The starting design was a 79-residue minibinder modelled against LexA, the repressor of the bacterial DNA damage response. All structures here are predictions, and every gain or loss in binding was computed from them rather than measured.

Target sequence: MPLTKRQREILTYLGSYSENHGYAPSFEEIADQFQYNSLATVHEHLSNLERKGYIKRGYNESRAIEILPSEAFQRSVELPLLGTVAAGLPIEQMASGESLCVPDSFLRKSGNHYVLKVRGNSMVDAHIGDGDFVIVNERRSADNGEMVIAMMQGSAATVKKFYRERDGRIRLQPANETMEPIYVHENDISIQGVVVGVLRRY

Starting binder: GPVTQYIELRQFDADEADAIVALRNLSRFVVRTALEAGSPITQVVVRLINEKKDGSRTVFEAIATHDGDDITVTVRRLN

The binder's first strand ran alongside the target's C-terminal strand, with binder Tyr6, Glu8 and Arg10 making backbone hydrogen bonds to target Tyr202, Arg200 and Val198. Binder Ile7, Leu9 and Phe12 covered nonpolar surface along this seam. The binder's first helix supplied the rest of the interface, where Asp18 formed a salt bridge with target Arg75, Leu26 rested on target Pro103, and Phe29 met target Phe73.

The first candidate swapped binder Arg32 to Glu and performed about as well as the start in silico. Both side chains only grazed target Pro69, so this helix position was probably too peripheral in that pose for a charge reversal to matter. Arg32 was retained.

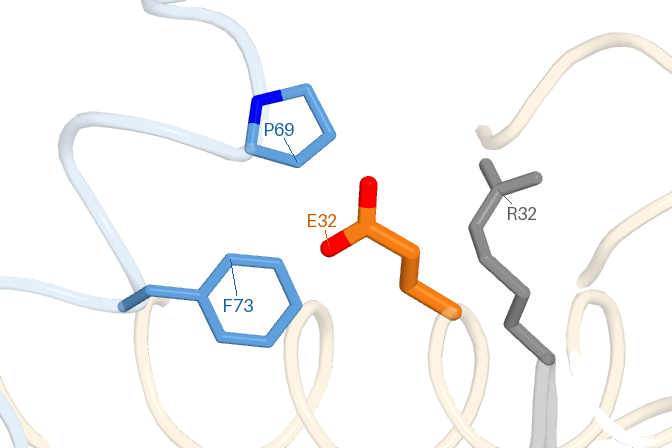
Binder Arg32 to Glu near target Pro69 and Phe73, with the old side chain in gray, the new one in orange and target residues in blue. Here and below, any dashes link polar atoms that lie close in one sampled model; the text counts only contacts that most of the models share.

Changing binder Leu9 to Ile, Phe12 to Asn and Asn25 to Val gave a candidate that underperformed the start. Leu9 had contacted target Phe106 and Leu199, Phe12 had covered target Val195 through Gly197, and Asn25 had leaned on target Arg75. No reliable pose emerged afterward. Replacing an aromatic ring with a small polar amide may have exposed nonpolar surface, but the effects of the three swaps could not be separated.

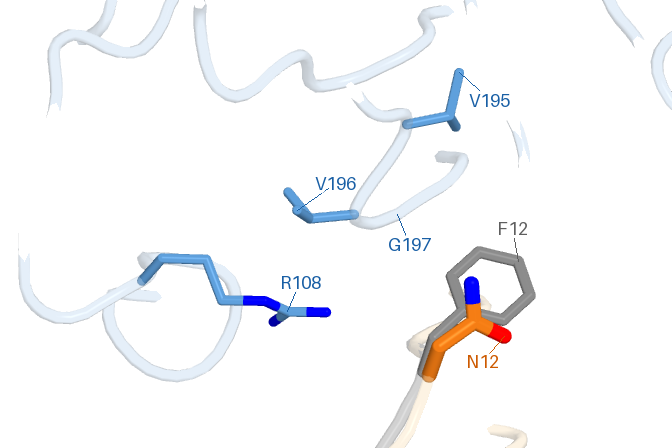
Binder Phe12 to Asn, overlaid on the earlier pose, with target Arg108, Val195, Val196 and Gly197.

With binder Gln5 to Ser, Phe29 to Thr and Val30 to Met, the next candidate outperformed the start by a wide margin in silico. None of the new side chains touched the target consistently, although Gln5 had skimmed target Arg201 and Tyr202, and Phe29 had lain against target Phe73. The gains appeared elsewhere on the helix: binder Ala22 met target Arg75, while binder Asn25 contacted target Gln74 and hydrogen-bonded to the backbone of target Phe73. Removing the bulky ring may have let the helix settle, though no single swap could be credited. All three were carried forward.

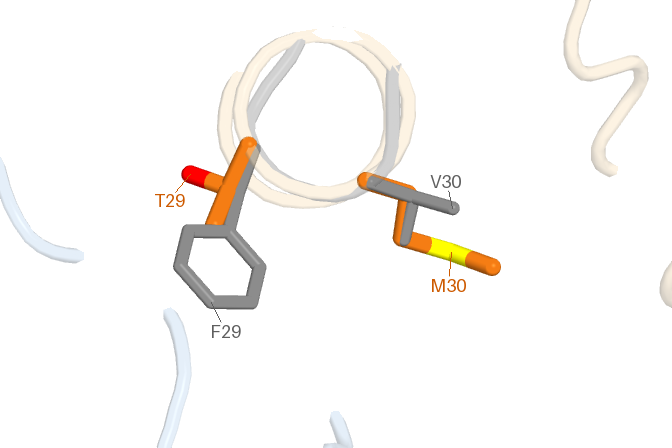
Binder Phe29 to Thr and Val30 to Met, with the old binder overlaid on the new pose and no target residue near enough to draw.

A candidate combining Tyr6 to Glu, Glu8 to Met and Arg10 to Tyr on the binder's first strand greatly underperformed the best design so far. Besides pairing with the target strand, Tyr6 and Glu8 had rested against target Tyr202, and Arg10 had hydrogen-bonded to the backbone of target Ala126 and His127. The variant could not be placed with confidence, suggesting that side chains matter even where backbones do the pairing.

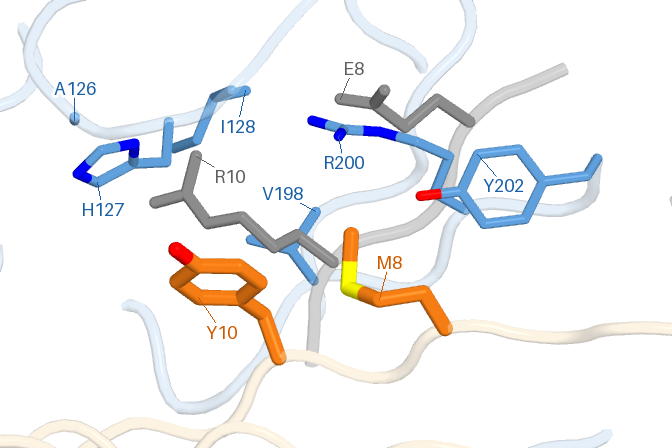
Binder Arg10 to Tyr and Glu8 to Met among target Ala126, His127, Ile128, Val198, Arg200 and Tyr202.

On its own, binder Phe12 to Ile underperformed heavily. The ring had lain over target Val196 and Gly197, and without it the binding pose was uncertain. Glycine leaves the target backbone exposed, and a flat ring can plausibly cover such a spot better than a short, branched side chain.

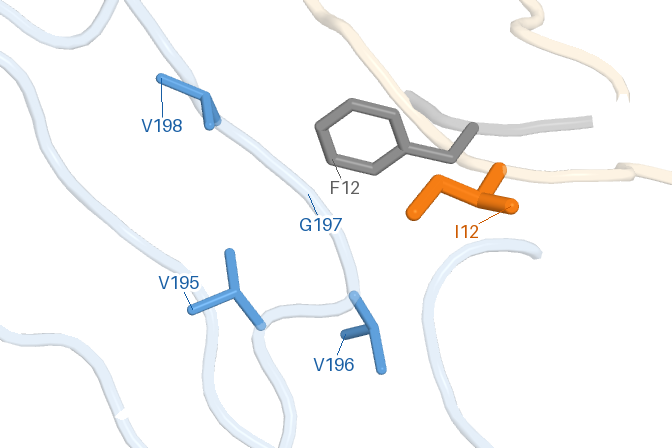
Binder Phe12 to Ile beside target Val195 through Val198.

Swapping binder Arg10 to His also left a candidate that underperformed by far in silico. Arginine is long, flexible and rich in hydrogen-bond donors, which suited the loop backbone at target Ala126 and His127. Histidine probably could not span that distance, although there was no dependable pose in which to check.

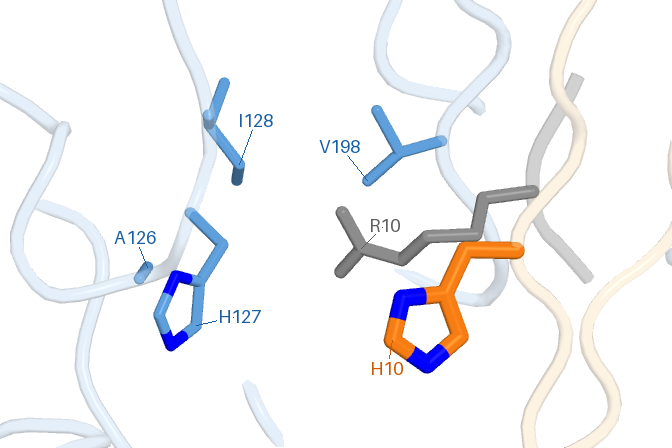
Binder Arg10 to His with target Ala126, His127, Ile128 and Val198.

Binder Tyr6 to Ile, together with Glu8 to Met and Arg10 to Tyr, sharply underperformed the best design so far. The strand that had paired with target Val198, Arg200 and Tyr202 again had no convincing placement. Neither a charged nor a nonpolar replacement at binder position 6 worked alongside the other two swaps. The histidine result made the loss of Arg10 a reasonable suspect, without clearing the other changes.

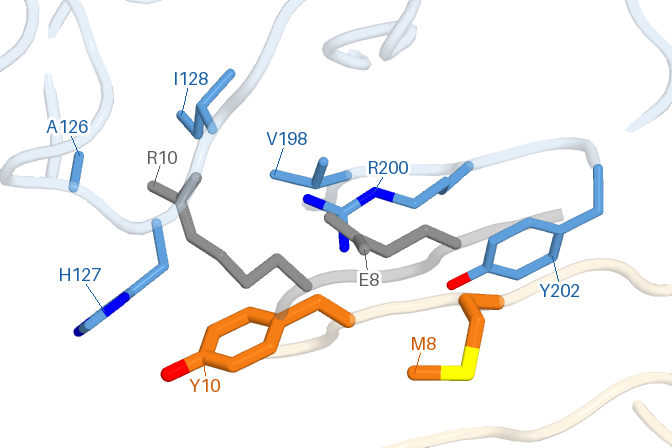
Binder Arg10 to Tyr and Glu8 to Met, shown with target Ala126 through Ile128, Val198, Arg200 and Tyr202.

The candidate carrying binder Leu9 to Tyr underperformed severely. Leucine had nestled among target Pro103, Phe106 and Leu199, whereas tyrosine kept only the latter two contacts. The binder shifted, losing the hydrogen bond from its Gln11 to target Ser105, the contact of its Phe12 with target Gly197, and the salt bridge from its Asp18 to target Arg75. Tyrosine was apparently too large for this nonpolar site, and the misfit spread across the interface.

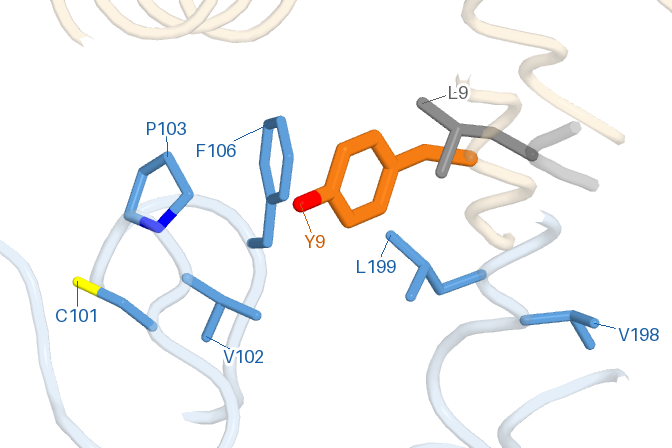
Binder Leu9 to Tyr amid target Cys101, Val102, Pro103, Phe106, Val198 and Leu199.

In the binder's first helix, Ala22 to Gln underperformed by a large margin. Alanine's methyl group had sat directly against target Arg75, and the glutamine variant yielded no trustworthy pose. An alanine contact often marks a close approach between two proteins, so there was probably little room for a longer side chain.

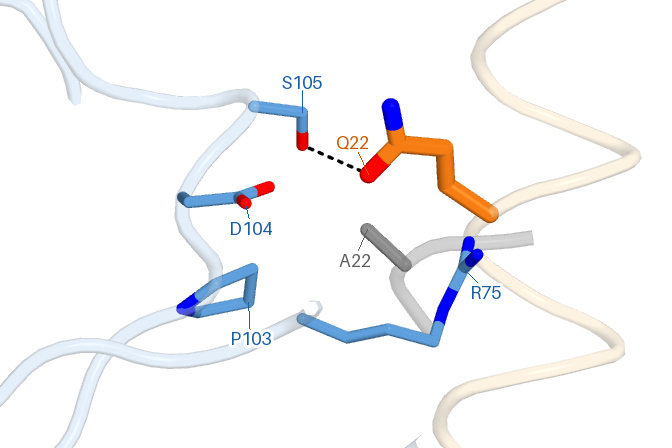
Binder Ala22 to Gln near target Arg75, Pro103, Asp104 and Ser105.

Next came binder Gln11 to Ile, Ala19 to Gly and Arg57 to Ile, which together underperformed in silico. Ile11 still touched target Phe106 but could not reproduce glutamine's hydrogen bonds to target Ser105. The other two positions had little target contact before or after. As the pose moved, binder Phe12 gained backbone hydrogen bonds to target Arg108 and Val196, but binder Asp18 and Val21 parted from target Arg75. The new bonds seemingly did not repay the losses.

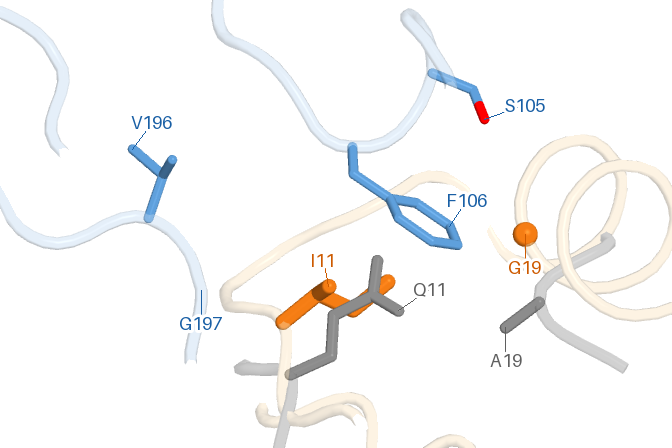
Binder Gln11 to Ile and Ala19 to Gly with target Ser105, Phe106, Val196 and Gly197.

When binder Phe12 was changed to Leu, the candidate strongly underperformed. Like isoleucine, leucine gave no credible pose where phenylalanine had covered target Val196 and Gly197. The two single swaps together suggested that hydrophobicity alone was insufficient, and that the ring's size or flatness mattered.

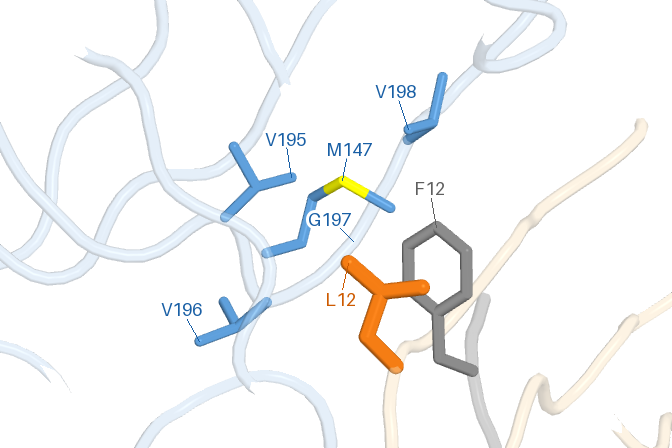
Binder Phe12 to Leu alongside target Met147 and Val195 through Val198.

Binder Val21 to Ala outperformed the best design so far in silico and was kept. Valine had pressed against target Arg75 from the helix, while alanine only brushed it. A smaller residue may have eased crowding around the arginine, but the contacts alone did not explain the gain.

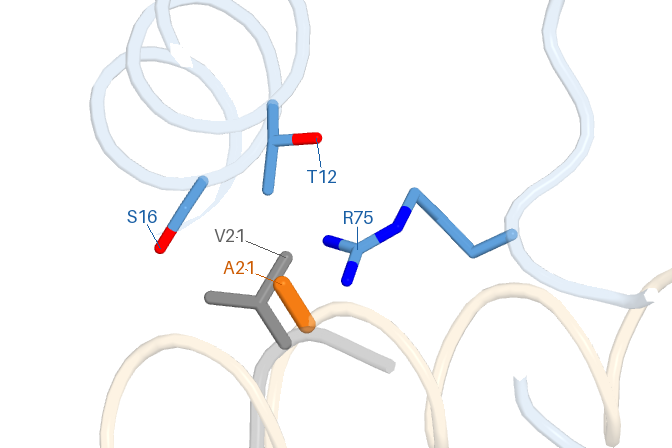
Binder Val21 to Ala with target Thr12, Ser16 and Arg75.

Added to that design, binder Leu26 to Tyr outperformed it and was also carried forward. Leucine had contacted only target Pro103. Tyrosine extended across target Cys101, Val102 and Pro103 and hydrogen-bonded to the backbone of Cys101, a residue that binder Met30 now reached as well. A ring tipped with a hydroxyl likely suited this stretch because it could cover nonpolar surface while satisfying an exposed backbone group.

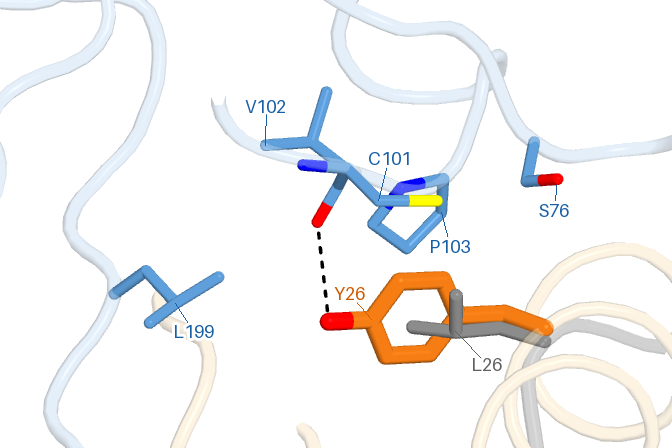
Binder Leu26 to Tyr among target Ser76, Cys101, Val102, Pro103 and Leu199.

A swap of binder Thr29 to Ile came out roughly level with the best design so far. Threonine had lightly touched target Gln74 and Ser76, and isoleucine made fuller contact with Gln74. Extra hydrocarbon against this polar surface evidently offered little, and Thr29 stayed.

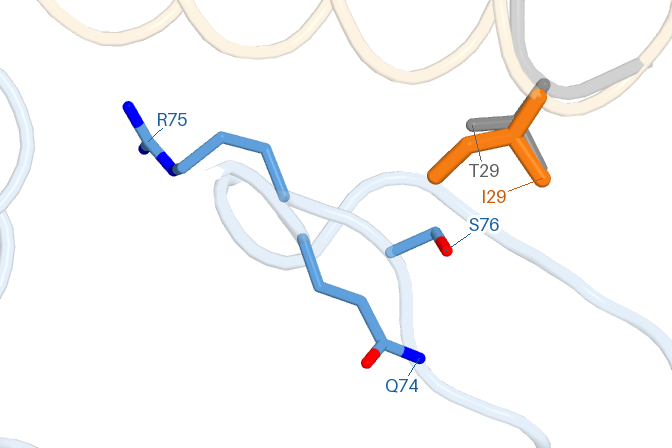
Binder Thr29 to Ile next to target Gln74, Arg75 and Ser76.

Together, binder Tyr6 to Phe, Ala19 to Leu and Tyr26 to Val greatly underperformed in silico. Phe6 preserved the contacts with target Tyr202, and Leu19, like alanine, scarcely reached target Ser105. Val26 touched target Ser76, Val102 and Pro103 but lost the hydrogen bond to target Cys101. Binder Met30 also left that cysteine, and binder Asn25 lost its bonds to the target backbone. The contacts pointed toward position 26, though the valine was never tested alone.

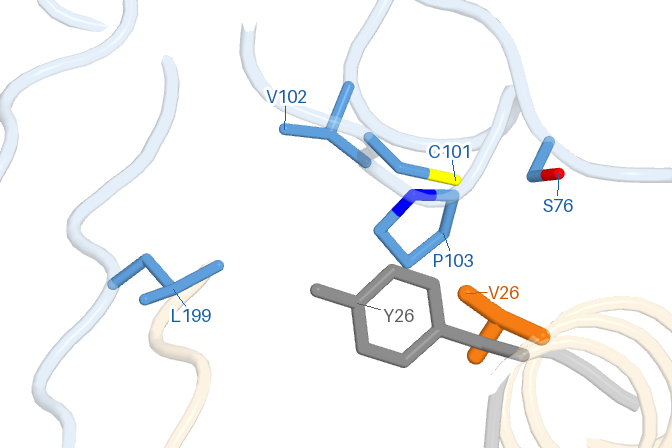
Binder Tyr26 to Val with target Ser76, Cys101, Val102, Pro103 and Leu199.

The candidate with binder Gln11 to Phe underperformed the best design so far. The ring spread over target Pro103, Ser105 and Phe106 but gave up glutamine's hydrogen bonds to the serine. The binder also moved, separating its Asp18 and Ala22 from target Arg75. Broader contact seemed a poor exchange for polar bonds that may have helped fix the pose.

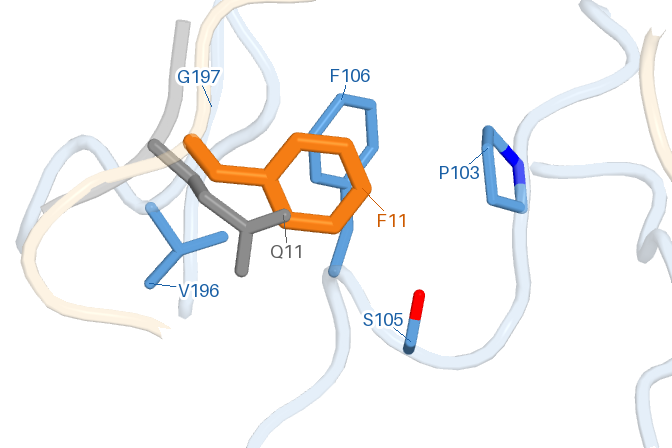
Binder Gln11 to Phe near target Pro103, Ser105, Phe106, Val196 and Gly197.

Combining binder Gln11 to Leu, Asn25 to Glu and Arg28 to Leu produced a candidate that underperformed heavily. Leu11 kept contact with target Phe106 without bonding to target Ser105. Asn25 had hydrogen-bonded to the backbone of target Phe73 and Arg75, whereas Glu25 lay near the like charge of target Glu71. Binder position 28 lost only a faint contact with target Pro69. The pose shifted and the salt bridge to target Arg75 broke again. Lost hydrogen bonds and charge repulsion could both have contributed.

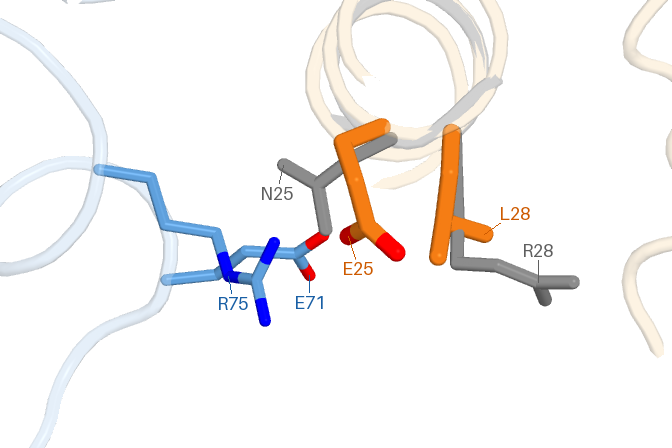
Binder Asn25 to Glu and Arg28 to Leu, with the old binder overlaid on the new pose beside target Glu71 and Arg75.

The best design overall carried Gln5 to Ser, Val21 to Ala, Leu26 to Tyr, Phe29 to Thr and Val30 to Met. It far outperformed the start in silico, and its interface was predicted with confidence.

Final binder: GPVTSYIELRQFDADEADAIAALRNYSRTMVRTALEAGSPITQVVVRLINEKKDGSRTVFEAIATHDGDDITVTVRRLN

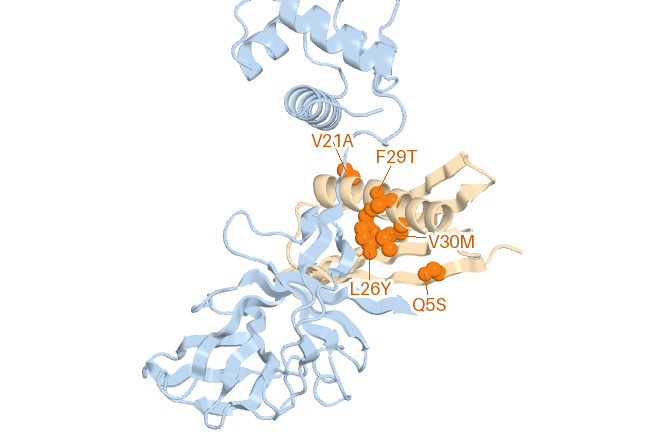
The whole final complex, with the target in pale blue, the binder in pale orange and side chains that differ from the start as orange spheres.

Against this target, the predictions favored a binder strand paired with LexA's C-terminal strand and supported by well-matched side chains. On the binder, these were a moderately sized nonpolar Leu9 against target Phe106 and Leu199, a long Arg10 reaching the backbone of target Ala126 and His127, a hydrogen-bonding Gln11 at target Ser105, and an aromatic Phe12 over target Val196 and Gly197.

Along the binder's helix, they favored an acidic Asp18 and small alanines at positions 21 and 22 around target Arg75, with Asn25 and Tyr26 bonding to the target backbone and Met30 beside target Cys101. Binder Arg32 formed a salt bridge with target Glu71 in the final model, though reversing its charge had made little difference in the starting design. The binder changes to avoid, by these predictions, were added bulk at positions 9 and 22, a shorter side chain at 10, a nonpolar one at 11 and loss of the ring at 12, with less certain warnings against an acid at 25 and a small residue at 26.